# Substitutions in a minibinder against an EF1B exchange domain

The target is translation elongation factor EF1B beta/delta subunit guanine nucleotide exchange domain-containing protein.

Target sequence, which may be one domain of that protein: MICVGHVVVKYKVTLDQPEDGSPDYEGIASVISDFEEVQEVEVKPLAFGMMYIEVQAVLGEGEGIVDGFEDKVKQVDDLVGQIEALEMGRL

Starting binder sequence: SRRRLRRLIRRYLSDEEMRYLRDVFRDLMRRYGLEDLLDSFMRNMSEDNLIGMVRFLRRMADSGERPIKDRERFDRVLRKLERIVRELN

Backbone model:
């Protein structure tokens, strides 16, 4: 049973390239997967030897809720770069 | 290693060729919605990134599906990048 006023958002989370090594895609994805809003995460190939993290989340429509969630994701790791909504749907 | 990769790039590519490569890749990354990552990608390119980039550029060169600005320079730079990939082994 889903309350009126929620949206499902599918995000593409990209990571900057670190000075040494490769981004820890799976580790960052694991931290994101533990957020209460997050239904599913998946590390997917992107291009040029890079990957991205696909995040599906259920968010309230209230003011600042979407922005607050996106800020929380960005703070998971210094490498988190762009967070882009790919799909949105109302529940 | 990144340090060895940077040395090989400096050895084979002139500053002008690097600027050309950056411009080519900017257009490609824009198409993928990745333009914001261009600076970190070019600065911190890993061996895996180079390999992936070279494979893409070779496919683009061979397919003929997209126009290539200054094809002779493109081919020269691509062959240098392929040389670098071989030397990483």
């Amino acid at each position: 049973m889903i309350c009126v006023g929620h949206v499902v958002v599918k995000y593409k989370v990209t990571l900057d390239q670190p000075e040494d090594g490769s981004p820890d895609y799976e580790g960052i994805a694991s931290v994101i997967s533990d957020f209460e809003e997050v239904q599913e995460v998946e590390v997917k190939p992107l291009a040029f030897g890079m990957m991205y993290i696909e995040v599906q989340a259920v968010l309230g429509e209230g003011e600042g809720i979407v922005d607050g969630f996106e800020d929380k994701v960005k703070q998971v790791d210094d490498l988190v770069g762009q967070i882009e909504a790919l799909e949105m749907g109302r529940l | 290693s990144r340090r060895r990769l940077r040395r090989l790039i400096r050895r084979y590519l002139s500053d002008e060729e690097m600027r050309y490569l950056r411009d080519v890749f900017r257009d490609l990354m824009r198409r993928y919605g990745l333009e914001d990552l261009l600076d970190s990608f070019m600065r911190n390119m890993s061996e895996d990134n180079l390999i992936g980039m070279v494979r893409f550029l070779r496919r683009m060169a061979d397919s003929g599906e997209r126009p290539i600005k200054d094809r002779e320079r493109f081919d020269r730079v691509l062959r240098k990048l392929e040389r670098i990939v071989r030397e990483l082994n």

All the complexes here are modeled, and the binding outcomes are predictions drawn from them rather than measurements.

1. Is the D36→H variant predicted to have higher affinity than the starting binder? D36, on the binder's helix 3, only grazes target Q82. Yes, predicted affinity is greatly enhanced. H36 hydrogen-bonds to target T14 and Q82 and rests against G81 and Q82. Elsewhere, binder S40 gains a hydrogen bond to target D16, and binder M53 meets target F48 while binder F25 loses touch with it. Histidine probably helps by reaching polar partners that aspartate misses, and perhaps by removing a negative charge near an acidic target loop. This variant becomes the template, the best design so far.

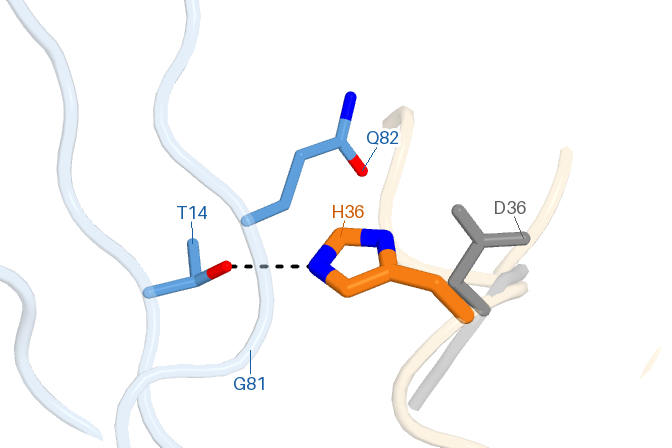
D36→H beside target T14, G81 and Q82, with the old side chain in gray, the new one in orange and target residues in blue. These views use one predicted model apiece and draw its polar contacts as dashes; the text follows the consensus of the predictions, so the two can differ.

2. How does D48→Q rate as a change to predicted binding? Binder D48 sits on helix 4, in glancing contact with target F48 and G49. Neutral, most likely. Glutamine brushes the same residues just as lightly, which suggests that the negative charge matters little at this edge of the interface. The template keeps D48.

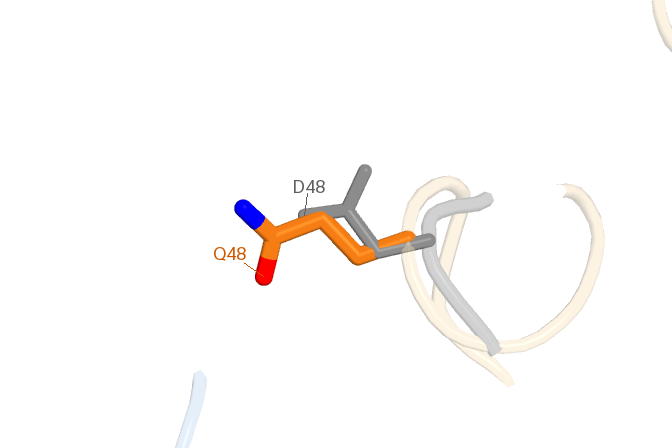
D48→Q on the binder, with no target residue close enough to be drawn.

3. Does Y32→L improve modeled binding to the target? Binder Y32, on helix 2, lies against target F48. Yes, the prediction is an improvement. Leucine keeps that contact while its neighbors shift: binder F25 and L28 now meet target F48, and binder L34 and M53 no longer press on it. A smaller, wholly nonpolar side chain may let helix 2 settle more closely around the ring. L32 joins H36 in the template.

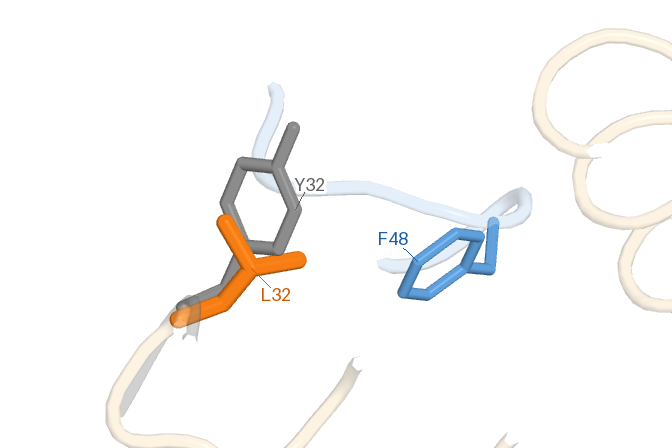
Y32→L beside target F48.

4. Do S40→N and G52→F together enhance predicted affinity over the template? Binder S40, on helix 3, touches target D16 and Q17, hydrogen-bonding to D16 and the Q17 backbone. Binder G52, on helix 4, skims target F48 and G49. No, predicted affinity is sharply diminished. N40 keeps the backbone bond but loses the bond to D16, and F52 presses against F48 and G49. Binder L28 also loses contact with target F48, as does binder L37 with target D16. The missing bond, crowding by the new ring, or both could be responsible. Neither substitution is kept.

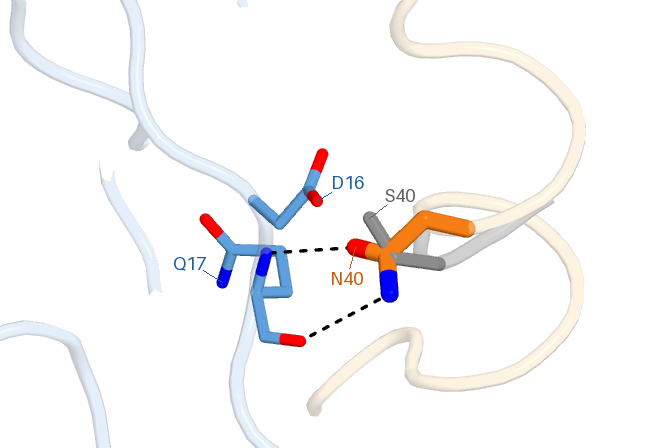
S40→N beside target D16 and Q17.

5. How does F56→Y rate as a modification to the binder? F56, on helix 4, rests against target F48. Most likely neutral for predicted binding. Tyrosine makes the same contact, so the aromatic ring seems to do the work, with the added hydroxyl tolerated but forming no bond to the target. The template keeps F56.

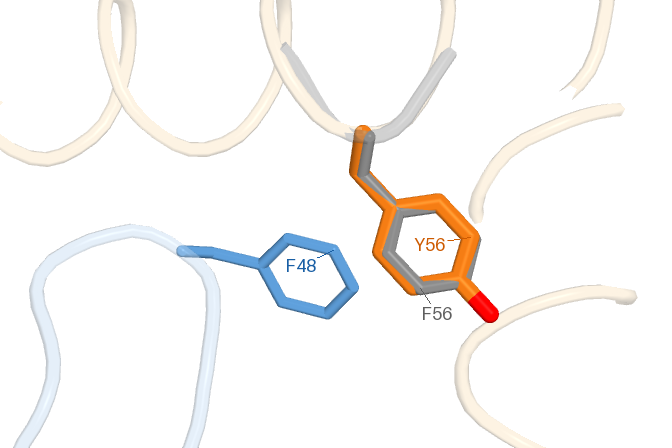
F56→Y beside target F48.

6. Is F25→Y an improvement in predicted binding? In the template, binder F25 reaches from helix 2 to target F48. No, it is a large predicted regression. Y25 has no stable contact with the target. One plausible reason is that the hydroxyl makes the side chain too long or too polar for the greasy space beside F48. The substitution is dropped.

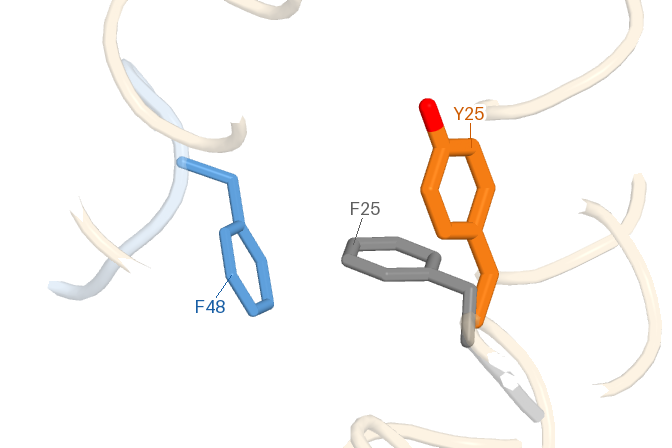
F25→Y with target F48.

7. Does the N49→L variant show enhanced affinity in the model? Binder N49, on helix 4, hydrogen-bonds to target Q17 and to the backbone of target F48. No, modeled affinity is greatly diminished. L49 leans against Q17, but the hydrogen bonds are gone. Leucine is close to asparagine in size, so the loss of the amide is the likely cause. N49 stays.

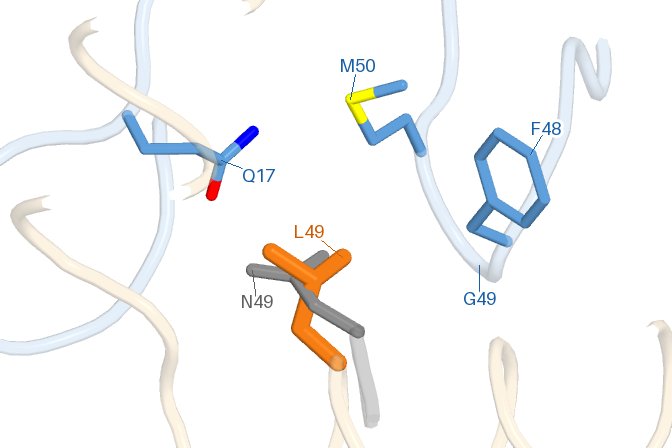
N49→L among target Q17, F48, G49 and M50.

8. How does the pair D48→N and G52→W rate for binding? Both binder positions are on helix 4 and make only faint contact with target F48 and G49. Very harmful, the prediction suggests. Binder N48 holds no steady contact with the target, while W52 lies against F48 and G49. Tryptophan may be too bulky for a space left open by glycine, although this trial cannot separate the two substitutions. The template is unchanged.

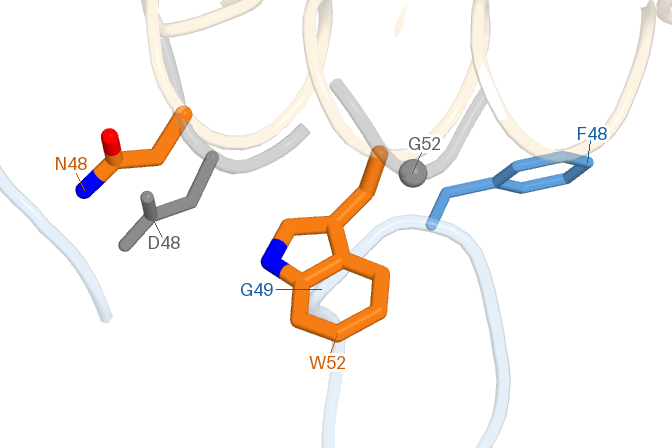
G52→W and D48→N with target F48 and G49.

9. Do F25→M and D48→Q together improve predicted binding? Binder F25 sits against target F48, and binder D48 grazes target F48 and G49. Yes, the pair is a predicted improvement. Both new side chains keep the old contacts, while binder R2 loses a hydrogen bond to the backbone of target P18 and binder L28 leaves target F48. These contacts do not explain the gain. Since D48→Q alone is neutral on an earlier template, methionine is the likelier contributor, perhaps because a flexible nonpolar chain fits here better than a rigid ring. Both substitutions enter the template.

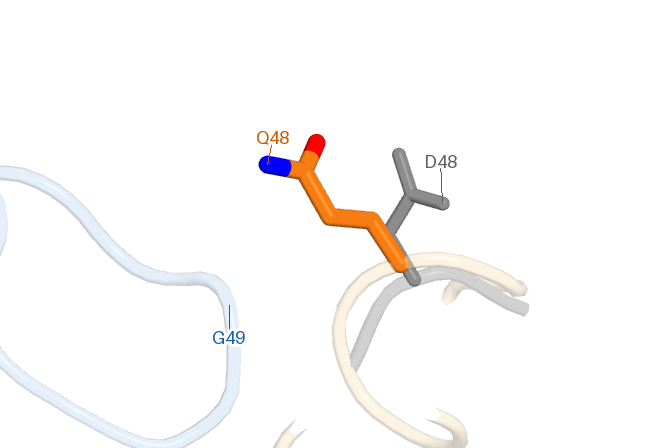
D48→Q beside target G49.

10. Is L37→N expected to enhance affinity over the template? Binder L37, on helix 3, nestles against target T14, D16 and M50. No, expected affinity is diminished. N37 still touches M50 and forms hydrogen bonds to target D16 and the backbone of target L15, while binder R2 regains its bond to the target P18 backbone. The new bonds apparently do not repay the loss of leucine's packing and the cost of taking an amide out of water. L37 stays.

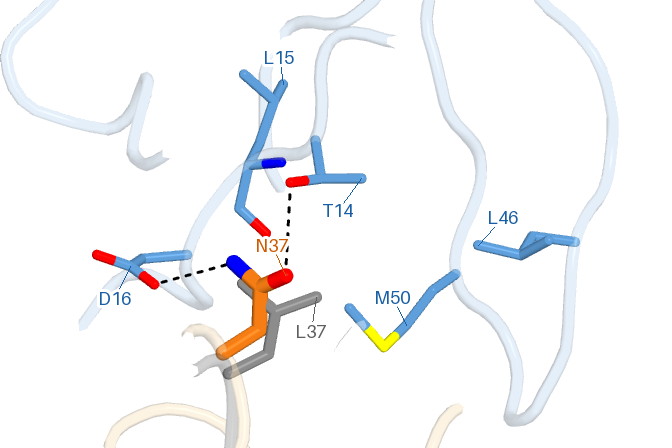
L37→N among target T14, L15, D16, L46 and M50.

11. How does G52→L rate as a change to modeled binding? Binder G52 has no side chain and only just reaches target F48 and G49. Harmful, most likely. L52 sits against F48, and the surrounding contacts shift: binder L28 gains contact with that ring as binder M29 loses it, binder H36 packs against target T14, and binder N49 bonds to target Q17. With the phenylalanine and tryptophan variants also faring poorly, this single substitution suggests that glycine leaves room the target loop needs. The template keeps G52.

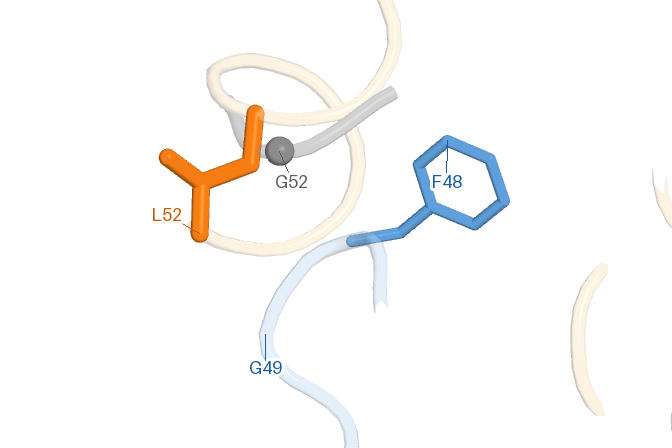
G52→L beside target F48 and G49.

12. Does F56→Y improve predicted binding now that the template carries M25 and Q48? Binder F56 still lies against target F48. No, predicted binding is neither better nor worse. Y56 preserves the contact, as in trial 5, so either ring appears to serve in both settings. F56 is retained.

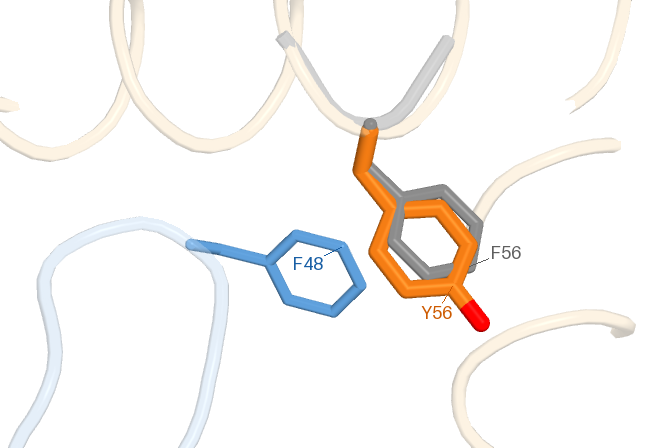
F56→Y next to target F48.

13. Does N49→M give higher computed affinity than the template? Here the side chain of binder N49 hydrogen-bonds to the backbone of target F48. No, computed affinity is diminished. M49 touches target Q17 and loses the backbone bond. As with leucine, nonpolar contact seems a poor exchange for a well-placed amide, even from a more flexible side chain. The substitution is not kept.

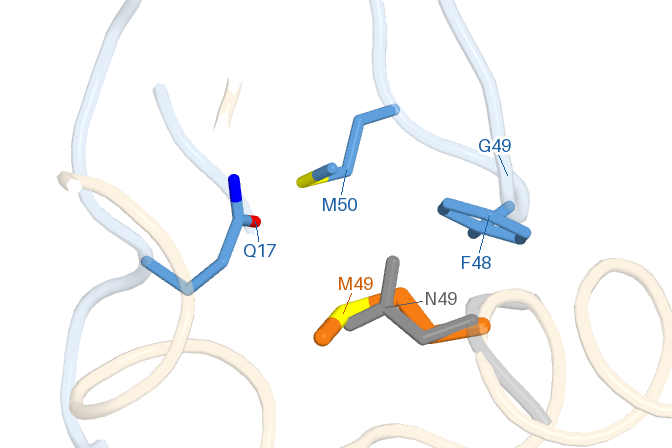
N49→M among target Q17, F48, G49 and M50.

14. How does N49→Y rate as a modification? It replaces the same binder amide that bonds to the target F48 backbone. Most likely very harmful to predicted binding. Y49 hydrogen-bonds to target Q17 and lies against Q17, G49 and M50. Binder R2 and Q48 also gain bonds to the target backbone, at P18 and G49 respectively. Yet the bond to F48 is missing, as it is with leucine and methionine. That shared loss probably matters more than the added contacts, and the ring's bulk may add strain. N49 stays.

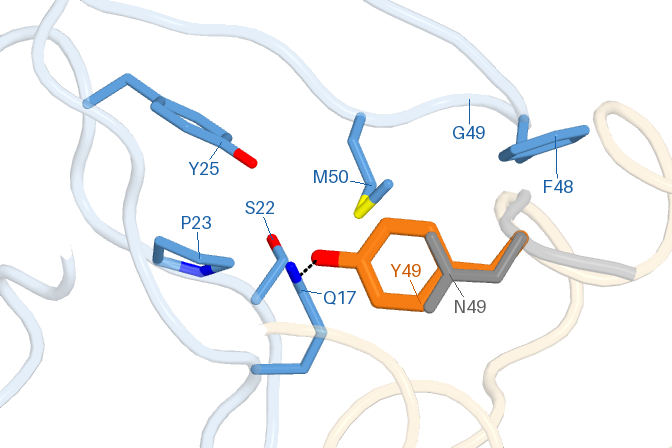
N49→Y with nearby target residues, including Q17, F48, G49 and M50.

15. Does L37→E represent an improvement in modeled binding? Binder L37 offers a nonpolar surface to target T14, D16 and M50. No, the model gives a large regression. E37 hydrogen-bonds to T14 and the D16 backbone and still touches M50, but its negative charge lies close to that of D16. Binder S40 also loses its bond to target D16. Repulsion likely adds to the cost of a polar group at this position, already suggested by asparagine. The template keeps L37.

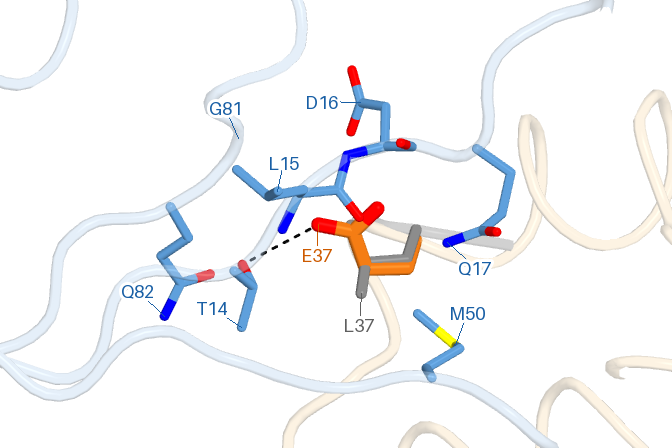
L37→E with nearby target residues, including T14, D16 and M50.

16. Do F41→Q and M53→N together enhance predicted affinity? Binder F41, on helix 3, sits against target F48 and M50, while binder M53, on helix 4, only brushes F48. No, predicted affinity is greatly diminished. The variant cannot be placed reliably on the target, so its contacts are uncertain. Replacing both hydrophobic side chains with amides could weaken the surface that holds F48 or disturb the binder's own packing, and neither substitution can be blamed alone. Both are dropped.

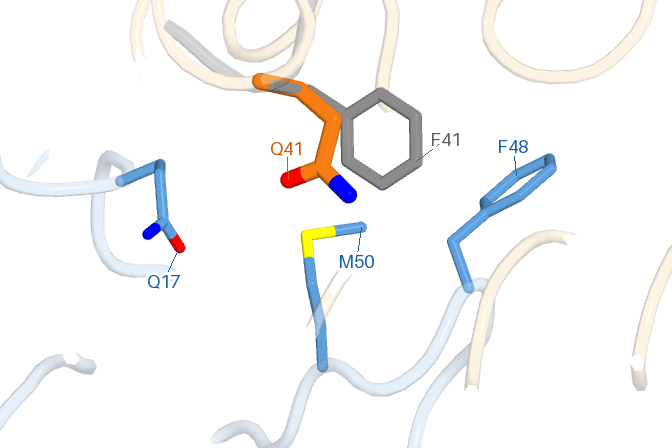
F41→Q with target Q17, F48 and M50.

17. How does Q48→R rate as a change to predicted binding? Binder Q48 lightly touches target F48 and G49. Neutral, most likely. R48 makes fuller contact with G49, to no evident benefit. Acidic, neutral and basic side chains perform alike in single substitutions here, as might be expected of a position largely exposed to water. The template keeps Q48.

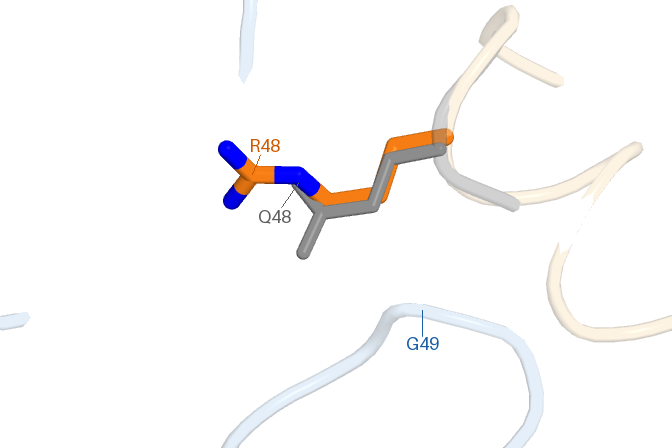
Q48→R beside target G49.

The best design overall is the template from trial 9, which carries F25→M, Y32→L, D36→H and D48→Q. It is predicted to bind far better than the starting design, and its interface is modeled with confidence.

Final binder sequence: SRRRLRRLIRRYLSDEEMRYLRDVMRDLMRRLGLEHLLDSFMRNMSEQNLIGMVRFLRRMADSGERPIKDRERFDRVLRKLERIVRELN

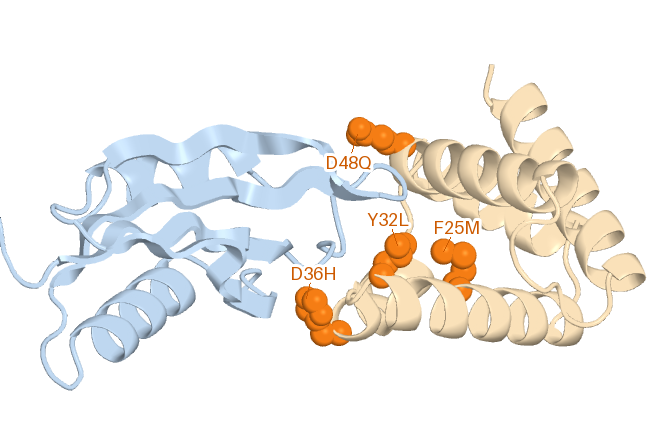
The whole final complex, with the target in pale blue, the binder in pale orange and the side chains that differ from the start as orange spheres.

The predictions favor a binder that surrounds target F48 with hydrophobic side chains. Binder M25, M29, L32, F41 and F56 all meet that ring, while binder F41 and L37 cover target M50 and binder L34 covers target L46. Shape appears to matter within this patch. Leucine is preferred to tyrosine at binder position 32, methionine probably suits 25, and 56 accepts phenylalanine or tyrosine. Position 52 does best as glycine.

Around that patch, the predictions favor well-placed polar groups. Binder H36 bonds to target T14 and rests on G81 and Q82, and binder N49 bonds to the target F48 backbone. Along the target's acidic loop, binder S40 bonds to D16 and the Q17 backbone, binder N44 to the Q17 backbone, and binder R2 to the backbone of E19 and G21, although N44 and R2 are never varied. Binder position 48 tolerates a range of charges.

The predictions argue against tyrosine at binder position 25, bulk at 52, nonpolar or aromatic replacements for N49, and amides at 41 and 53 together. They also disfavor a polar side chain at 37, especially an acid beside target D16. At 37, 49 and 52, variants that form new contacts still lose predicted affinity, so a new contact is worth weighing against what the old residue already provides.